# An antibody Fv against a CRM domain

The starting design is an antibody Fv set against a helix and the neighbouring loops of a CRM domain-containing protein from Liquorilactobacillus. All structures and binding outcomes described here are computational estimates, and none has been measured.

Target sequence: MSLTGKEKRFLRARAHSMRPLFQIGKEGLNAIWIEQVKRALNKRELIKVNLLQSAPFETDEARAYLEEKTDFQVIQEIGHILVLYRPADNVKNRIISDELKKL

Starting design: VH: QVQLVQSGAEVKKPGASVKVSCKAFGYSFNSGLMHWVRQAPGQGLEWVGWIFVIYDFANYAQKFQGRVTMTRDTSISTAYMELSRLRSDDTAVYYCARKIYPPPTQKKKDYWGQGTMVTVSS VL: DIQMTQSPSSVSASVGDRVTIACRASQSVDNKLNWYQQRPGKAPQLLIYAATSLGSGVPSRFSGSGSGTDFTLTINSLQPEDFATYYCQQSQNGRRTFGGGTKLEIK

Predicted structure:
Amino acid sequence: MSLTGKEKRFLRARAHSMRPLFQIGKEGLNAIWIEQVKRALNKRELIKVNLLQSAPFETDEARAYLEEKTDFQVIQEIGHILVLYRPADNVKNRIISDELKKL
Amino acid sequence: QVQLVQSGAEVKKPGASVKVSCKAFGYSFNSGLMHWVRQAPGQGLEWVGWIFVIYDFANYAQKFQGRVTMTRDTSISTAYMELSRLRSDDTAVYYCARKIYPPPTQKKKDYWGQGTMVTVSS
Amino acid sequence: DIQMTQSPSSVSASVGDRVTIACRASQSVDNKLNWYQQRPGKAPQLLIYAATSLGSGVPSRFSGSGSGTDFTLTINSLQPEDFATYYCQQSQNGRRTFGGGTKLEIK
């Protein structure tokens, strides 16, 4: 489901002080990496991932792939960092997604 | 060491299709993207699209949506660009290109094929 | 698609001159702006990426500046091998757009 401009601004503000939790390196965006990121999103809902210089593609190319092949939403691209959002499946972990509902 | 070798020149009639090949040497073909760029005689560069080789996932310039298909055969390290419903203004040199980040440096380097002239004439 | 406008379309200069080429994007591309050099009869080569970073093997007389919508390529102390056509290219949105090119000719 598409996020509104207001929701995106909220998520960007929420992510501002976060550090990257995952790296995208030489092996790219393989299924193992995607599954690990999905598990983290199911707990945290909002994370940063860092594209290492060893990655064989640009951040915009990685973004295009993630937006097509996953249900992750790419909220922001800052240099080599992608900010990812996905509401948690587990209700007890729906903190940020519940905050969005209050907007 | 890294080299991209393209198929030979093609002469086509309007309405036909052309498939240009680009064989990679000296690098892991599966890691990264292959870009396609064209240049009409006496004109500037025009990006056609890219293919994410290992994922078989392509992104095209809006102008070429519906007429271009980019594919690859990883067993022979070859990328392909097929352009259909050719028009006279598709006459151009078509290049394949790839960016590589050599391990001992952080600086980008690109490699380009020699180009394939496609002539569309009635 | 994002439009890229280069100016001038051509420039005449002498060996040793300083040359500046401008590139403007129709919307912000942040720092995702590349410069390519194409010598006559040759394929293009990456010159500058991320607006300011020199590509591998590129001499330090080349420099890039700018962000957002307005970008500049500067060549200090032109050499004979620098007479070529220069293209900017945006890489912001998973797509690429080249500028129209700037032909640098010997005076």
């Amino acid at each position: 489901m598409s996020l509104t401009g207001k929701e995106k601004r909220f998520l960007r503000a929420r992510a501002h002080s976060m550090r990257p939790l995952f790296q995208i390196g030489k092996e790219g965006l393989n299924a193992i990496w995607i599954e690990q990121v999905k598990r983290a999103l199911n707990k945290r809902e909002l994370i940063k991932v860092n594209l290492l210089q060893s990655a064989p593609f640009e951040t915009d190319e990685a973004r295009a792939y993630l937006e097509e092949k996953t249900d992750f939403q790419v909220i922001q691209e800052i240099g080599h960092i992608l900010v990812l959002y996905r509401p948690a499946d587990n209700v007890k972990n729906r903190i940020i997604s519940d905050e969005l509902k209050k907007l | 060491q890294v080299q991209l070798v393209q198929s030979g020149a093609e002469v086509k009639k309007p309405g036909a299709s052309v498939k240009v090949s680009c064989k990679a040497f000296g690098y892991s073909f599966n890691s990264g993207l292959m870009h396609w760029v064209r240049q009409a005689p006496g004109q500037g560069l025009e990006w056609v699209g890219w293919i994410f080789v290992i994922y078989d996932f392509a992104n095209y310039a809006q102008k070429f949506q519906g007429r271009v298909t980019m594919t690859r055969d990883t067993s022979i390290s070859t990328a392909y660009m097929e352009l259909s419903r050719l028009r006279s203004d598709d006459t151009a040199v078509y290049y394949c290109a790839r960016k590589i980040y050599p391990p001992p440096t952080q600086k980008k380097k690109d490699y380009w094929g020699q180009g394939t002239m496609v002539t569309v004439s009635s | 698609d994002i439009q890229m406008t280069q100016s001038p379309s051509s420039v005449s200069a002498s060996v040793g001159d300083r040359v500046t080429i401008a590139c403007r994007a129709s919307q912000s591309v942040d720092n995702k702006l590349n410069w390519y050099q194409q010598r006559p009869g040759k394929a293009p080569q990456l010159l500058i990426y991320a607006a300011t970073s020199l590509g591998s093997g590129v001499p330090s007389r080349f420099s890039g500046s700018g962000s957002g919508t307005d970008f500049t390529l500067t060549i200090n102390s032109l050499q004979p091998e620098d007479f070529a056509t220069y293209y900017c290219q945006q890489s912001q949105n998973g797509r690429r757009t080249f500028g129209g090119g700037t032909k640098l000719e010997i005076k």

Residues are numbered sequentially along each chain, not by an antibody convention. One side of the interface is largely aromatic: heavy-chain W50, F52, Y55 and F57, all in CDR-H2, cover a patch that includes target L29, F57, A64 and Y65. In CDR-H1, heavy-chain S31 and L33 rest against target P56, F57 and E61.

The other side is polar. Heavy-chain H35 hydrogen-bonds to target E61, and the backbone of light-chain G94 to target D60. Salt bridges join light-chain R96 to both of these acids, heavy-chain K108 to target E58, and light-chain K32 to target E77.

Each variant is made from, and compared with, the best design so far, called the reference.

## The aromatic patch and its surroundings

Heavy-chain Y55F/Q106K leaves predicted affinity about the same, and neither change is kept. Without its hydroxyl, residue 55 cannot hydrogen-bond to the backbone of target L29, but the ring still lies against target L29 and Y65 and now meets N30. Residue 106 only grazes target Q53 in either form. The ring seems to matter more than the hydroxyl, although the paired change could mask a small cost.

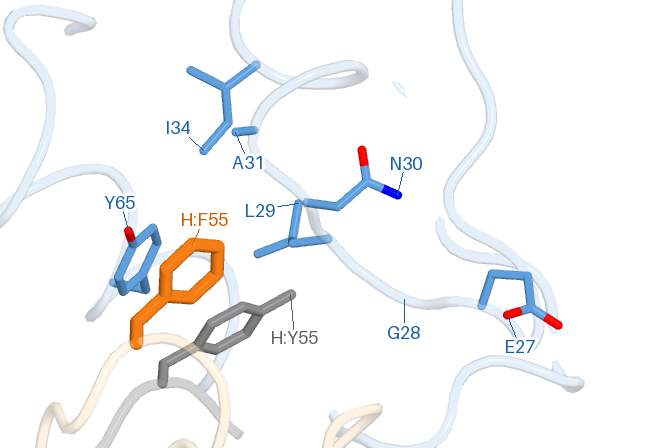
Heavy-chain Y55F beside target L29, N30 and Y65, with the old side chain gray, the new one orange and target residues blue. The close-ups each come from a single predicted structure, whose polar contacts are dashed; the discussion ignores those that don't recur across predictions.

Heavy-chain L33V is predicted to bind more tightly and becomes the reference. Leucine touches target F57 and E61, whereas the shorter valine touches only E61. Elsewhere, light-chain K32 settles against target G79 and hydrogen-bonds to its backbone. A smaller side chain at heavy-chain 33 may let the whole Fv seat itself better.

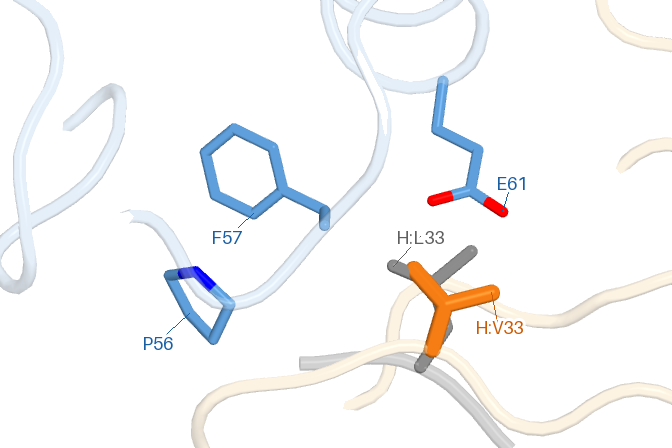
Heavy-chain L33V with target P56, F57 and E61.

Heavy-chain S31D/F57W is predicted to be tolerated, without a gain, so the reference stands. The aspartate keeps the contact with target P56 and adds a salt bridge to target K26. The tryptophan covers target A64, Y65 and E68, as phenylalanine does, and also reaches K69. However, heavy-chain Y55 loses its hydrogen bond to target L29, and these effects may cancel.

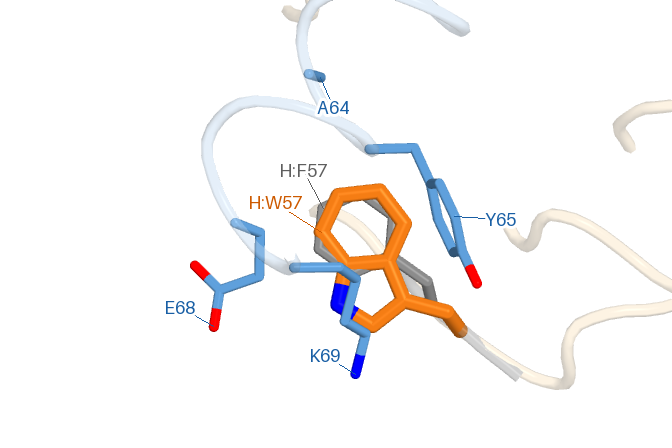
Heavy-chain F57W with target A64, Y65, E68 and K69.

Heavy-chain I54D with light-chain Q92K brings a predicted gain, and both changes join L33V in the reference. Heavy-chain residue 54 has no lasting target contact before or after, and light-chain residue 92 only skims target D60 and E77. Heavy-chain F52 gains contact with target E61, while light-chain K32 lies less closely against target G79. A lysine near acidic residues could help electrostatically, but the contacts offer no clear explanation, and neither change can be credited alone.

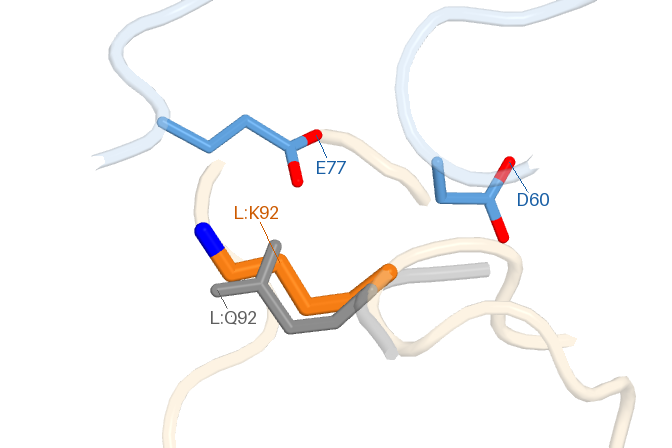
Light-chain Q92K with target D60 and E77.

## CDR-H2 along the target helix

Predicted affinity is lower for heavy-chain Y55S with light-chain D30E, and the pair is set aside. Serine gives up both the packing and the hydrogen bond at target L29 and scarcely reaches Y65. Heavy-chain S31 also leaves target P56. The new light-chain glutamate brushes target E77 and G79, bringing like charges near each other. Loss of the ring is a plausible cause, though this variant does not isolate it.

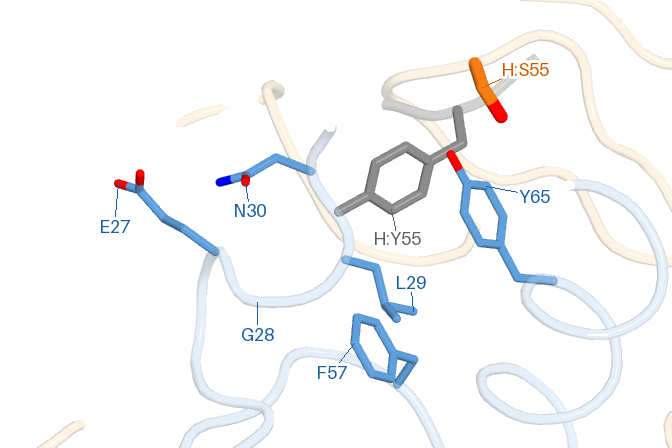
Heavy-chain Y55S with target L29, N30, F57 and Y65.

Heavy-chain F57L gives a predicted loss. In the reference, the phenylalanine spans target A64, Y65, E68 and K69, on successive turns of the helix. Leucine retains only Y65 and E68, and a new hydrogen bond from light-chain K32 to target T59 does not make up the difference. This helical face appears to suit a broad, flat side chain, and phenylalanine stays.

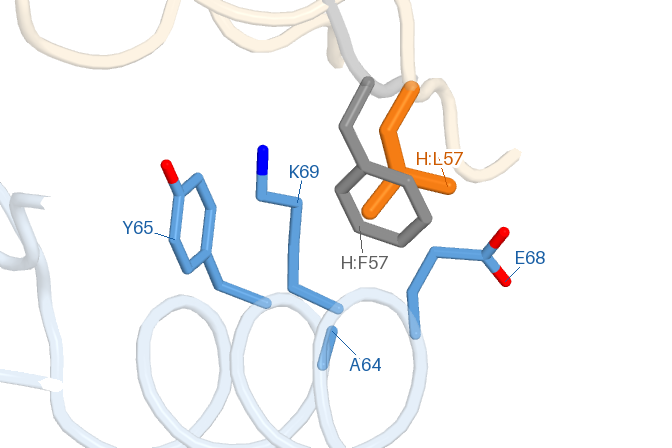
Heavy-chain F57L beside target A64, Y65, E68 and K69.

## CDR-L3 and the acidic pair

Heavy-chain S31I with light-chain R96K is predicted to bind more weakly and is not adopted. Isoleucine meets target P56 as serine does. Lysine still bridges target D60 and E61 and also lies against E61, so the contacts do not explain the loss. Arginine's planar guanidinium may share hydrogen bonds between the carboxylates better than lysine's amine, but the isoleucine could also be responsible.

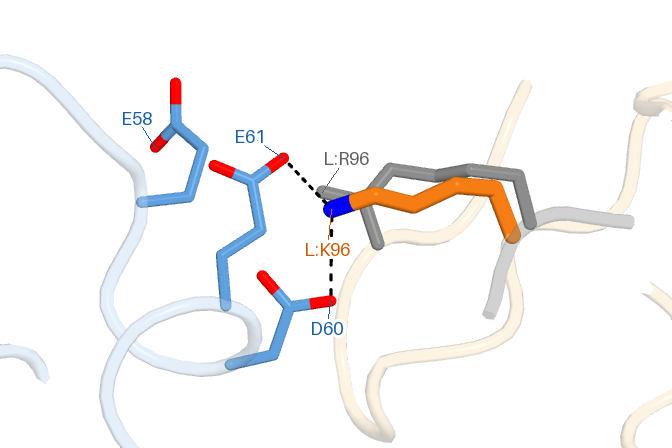
Light-chain R96K with target E58, D60 and E61.

Light-chain G94S produces a large predicted loss. The backbone hydrogen bond to target D60 disappears, and serine makes only glancing contact with target D60 and A64. Glycine fits tight spaces and adopts backbone angles that other residues resist, so even a small side chain may disturb the way this loop meets the helix.

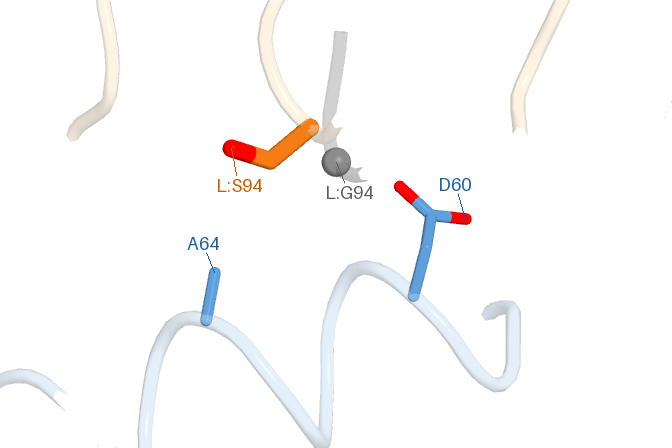
Light-chain G94S with target D60 and A64.

Light-chain G94D is predicted to be damaging, and glycine is retained. Aspartate likewise loses the backbone bond to target D60. CDR-H2 also rearranges: heavy-chain Y55 leaves target L29 for E68, and heavy-chain D54 hydrogen-bonds to target Y65. Both substitutions suggest that a side chain fits poorly at light-chain 94, although the contacts do not show why serine costs more.

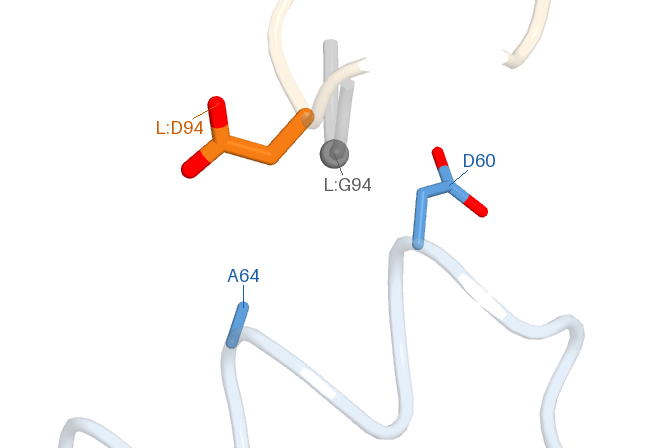
Light-chain G94D with target D60 and A64.

## Between target L29 and Y65

With heavy-chain Y55G, predicted affinity falls. Glycine makes no lasting contact with the target, and nothing replaces the tyrosine's hydrogen bond or its packing against target L29 and Y65. This single change shows that removing the side chain is enough to produce a predicted loss.

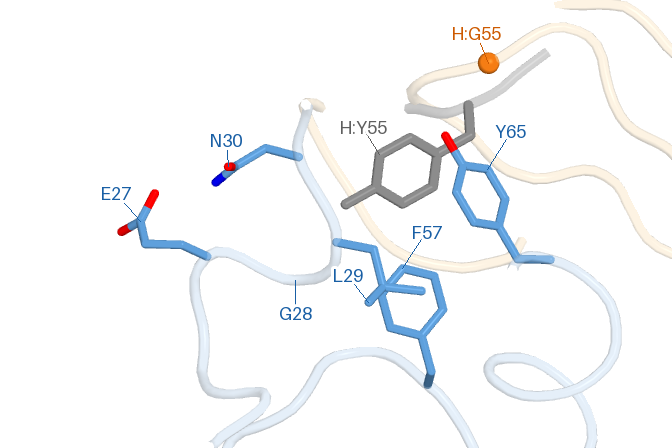
Heavy-chain Y55G with target L29, N30, F57 and Y65.

Heavy-chain Y55W is predicted to bind more weakly, so tyrosine remains. The larger indole keeps target Y65 but lies toward E68 and K69, away from L29. Taken together, the variants at this position suggest that a six-membered ring fits between the target's loop and helix: serine and glycine fall short, and tryptophan sits elsewhere.

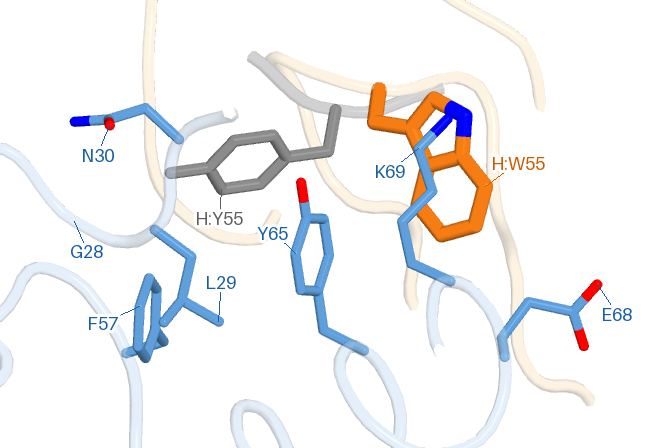
Heavy-chain Y55W with target L29, Y65, E68 and K69.

## Around target D60 and E61

Light-chain N93S is predicted to be neutral and is not carried forward. Asparagine only grazes target D60, and serine loses even that contact. The backbone bond from light-chain G94 to target D60 also goes, while light-chain K32 gains a hydrogen bond to target T59. Since the G94 bond can disappear without a net cost, glycine's value may lie more in its size or flexibility.

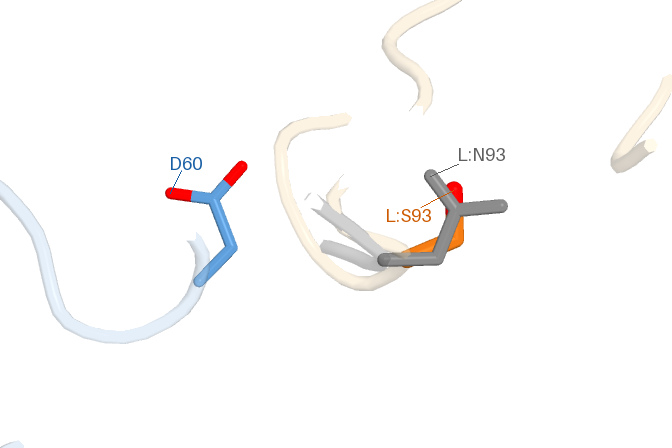
Light-chain N93S with target D60.

Predicted affinity is far lower for heavy-chain H35K. Histidine hydrogen-bonds to target E61, whereas lysine hardly engages it despite the complementary charge. Heavy-chain Y101 also loses contact with target F57, and a new bond from light-chain K92 to the backbone of target E77 does not compensate. The compact imidazole, which is kept, probably places a donor where a long, flexible lysine cannot.

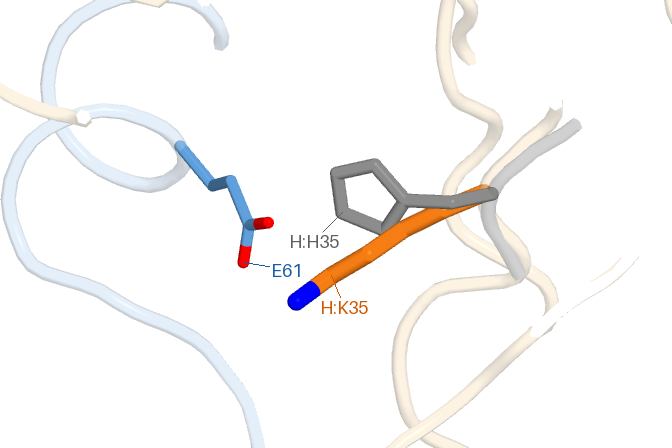
Heavy-chain H35K with target E61.

Light-chain S91V/R96K results in a predicted loss and is dropped. Residue 91 remains at the fringe of target D60, and lysine again keeps the salt bridges to target D60 and E61. Nearby, heavy-chain K99 loses its salt bridge to target E58, and light-chain G94 its bond to D60. Either change could be unsettling this polar network.

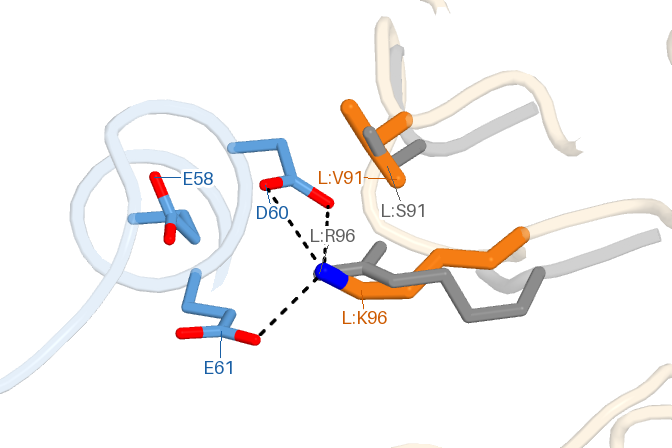
Light-chain S91V/R96K with target E58, D60 and E61.

## CDR-H3 and the other binding loops

Heavy-chain F57L/P103E is predicted to be damaging, leaving the reference as it is. Glutamate forms a salt bridge to target K26 where proline has no lasting contact, but leucine now touches only target E68. Heavy-chain Y55 also comes away from target L29, and heavy-chain S31 from target P56. F57L is already unfavorable alone, and adding P103E does not rescue it.

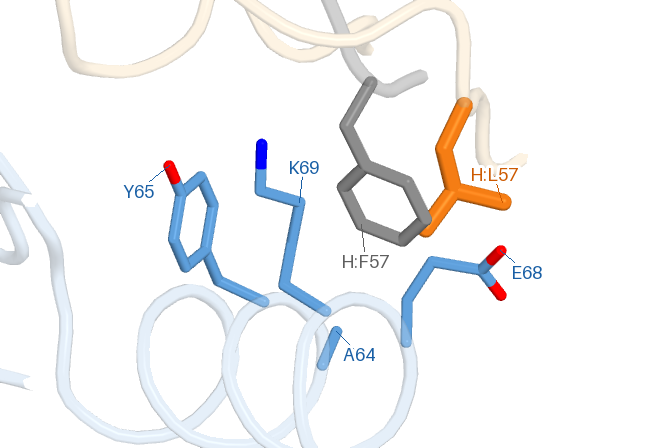
Heavy-chain F57L with target A64, Y65, E68 and K69.

Heavy-chain Y101E lowers predicted affinity, and tyrosine is kept. Its ring lies along target P56, F57 and E58, and the residue hydrogen-bonds to E58. Glutamate holds none of these contacts. The likely costs are the missing aromatic surface and a negative charge placed near an acidic loop.

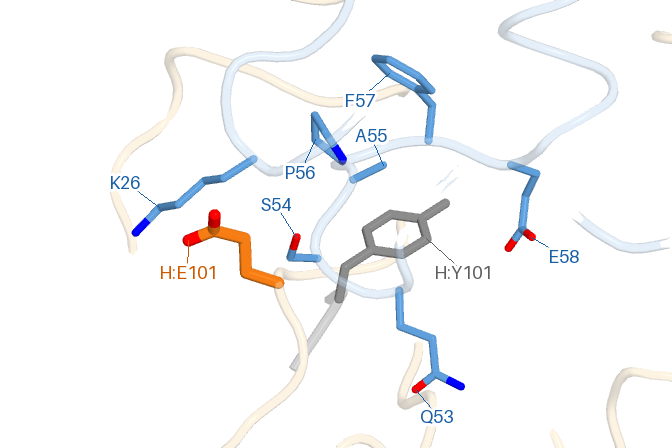
Heavy-chain Y101E with target Q53, P56, F57 and E58.

Light-chain N93S/R96K is predicted to bind more weakly and is not kept. Residue 93 stays marginal to target D60, and lysine preserves the bridges to target D60 and E61. Light-chain K32 and K92 gain contacts at target G79 and E77 respectively, while heavy-chain S31 loses target P56. Because N93S alone is neutral and every variant containing R96K shows a predicted loss, the missing arginine is the likeliest cause, though R96K is never tested alone.

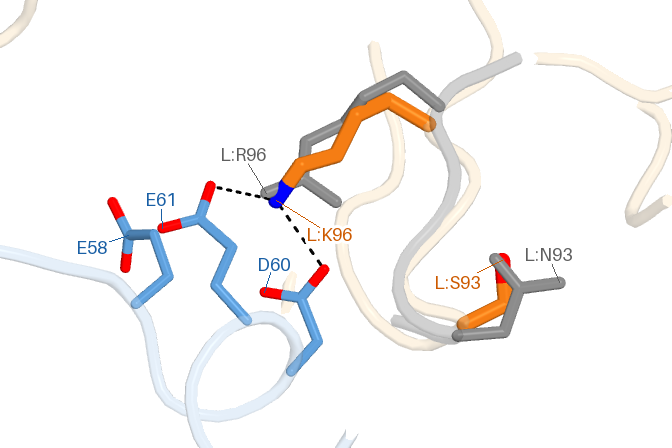
Light-chain N93S/R96K with target E58, D60 and E61.

## The interface as a whole

The best design carries heavy-chain L33V/I54D and light-chain Q92K. It is predicted to bind much more tightly than the starting design, with moderate confidence in the modelled interface.

Final design: VH: QVQLVQSGAEVKKPGASVKVSCKAFGYSFNSGVMHWVRQAPGQGLEWVGWIFVDYDFANYAQKFQGRVTMTRDTSISTAYMELSRLRSDDTAVYYCARKIYPPPTQKKKDYWGQGTMVTVSS VL: DIQMTQSPSSVSASVGDRVTIACRASQSVDNKLNWYQQRPGKAPQLLIYAATSLGSGVPSRFSGSGSGTDFTLTINSLQPEDFATYYCQQSKNGRRTFGGGTKLEIK

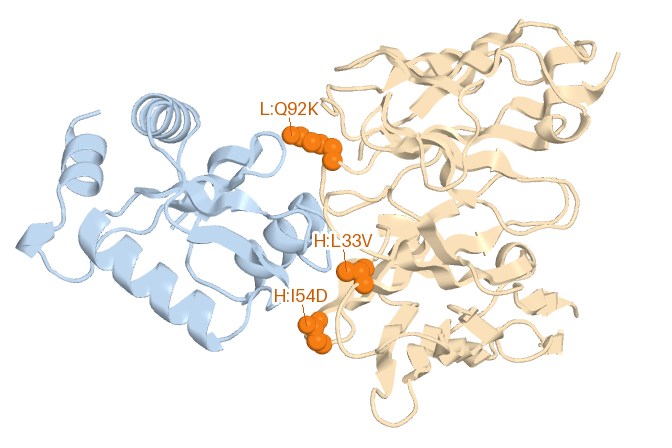
The whole final complex, with the target pale blue, the binder pale orange, and heavy-chain V33 and D54 and light-chain K92 as orange spheres.

The predictions favor a binder that combines aromatic cover with well-placed partners for the target's acids. On the heavy chain, this means tyrosine or phenylalanine at 55 between target L29 and Y65, a broad aromatic at 57 along the helix, and tyrosine at 101 over target P56 to E58. Heavy-chain W50 and F52 complete this surface, and heavy-chain K99 and K108 pair with target E58, although none of these is varied. Around target D60 and E61, the preferred residues are histidine at heavy-chain 35, glycine at light-chain 94 and, most likely, arginine at light-chain 96.

The predicted gains come from a smaller hydrophobic residue at heavy-chain 33 and from the peripheral combination of heavy-chain D54 and light-chain K92. The predictions argue against removing the rings at heavy-chain 55, 57 or 101, enlarging the ring at heavy-chain 55, or adding a side chain at light-chain 94. They also disfavor lysine as a substitute for the histidine or arginine: even on this acidic surface, shape and hydrogen-bond geometry appear to matter alongside charge.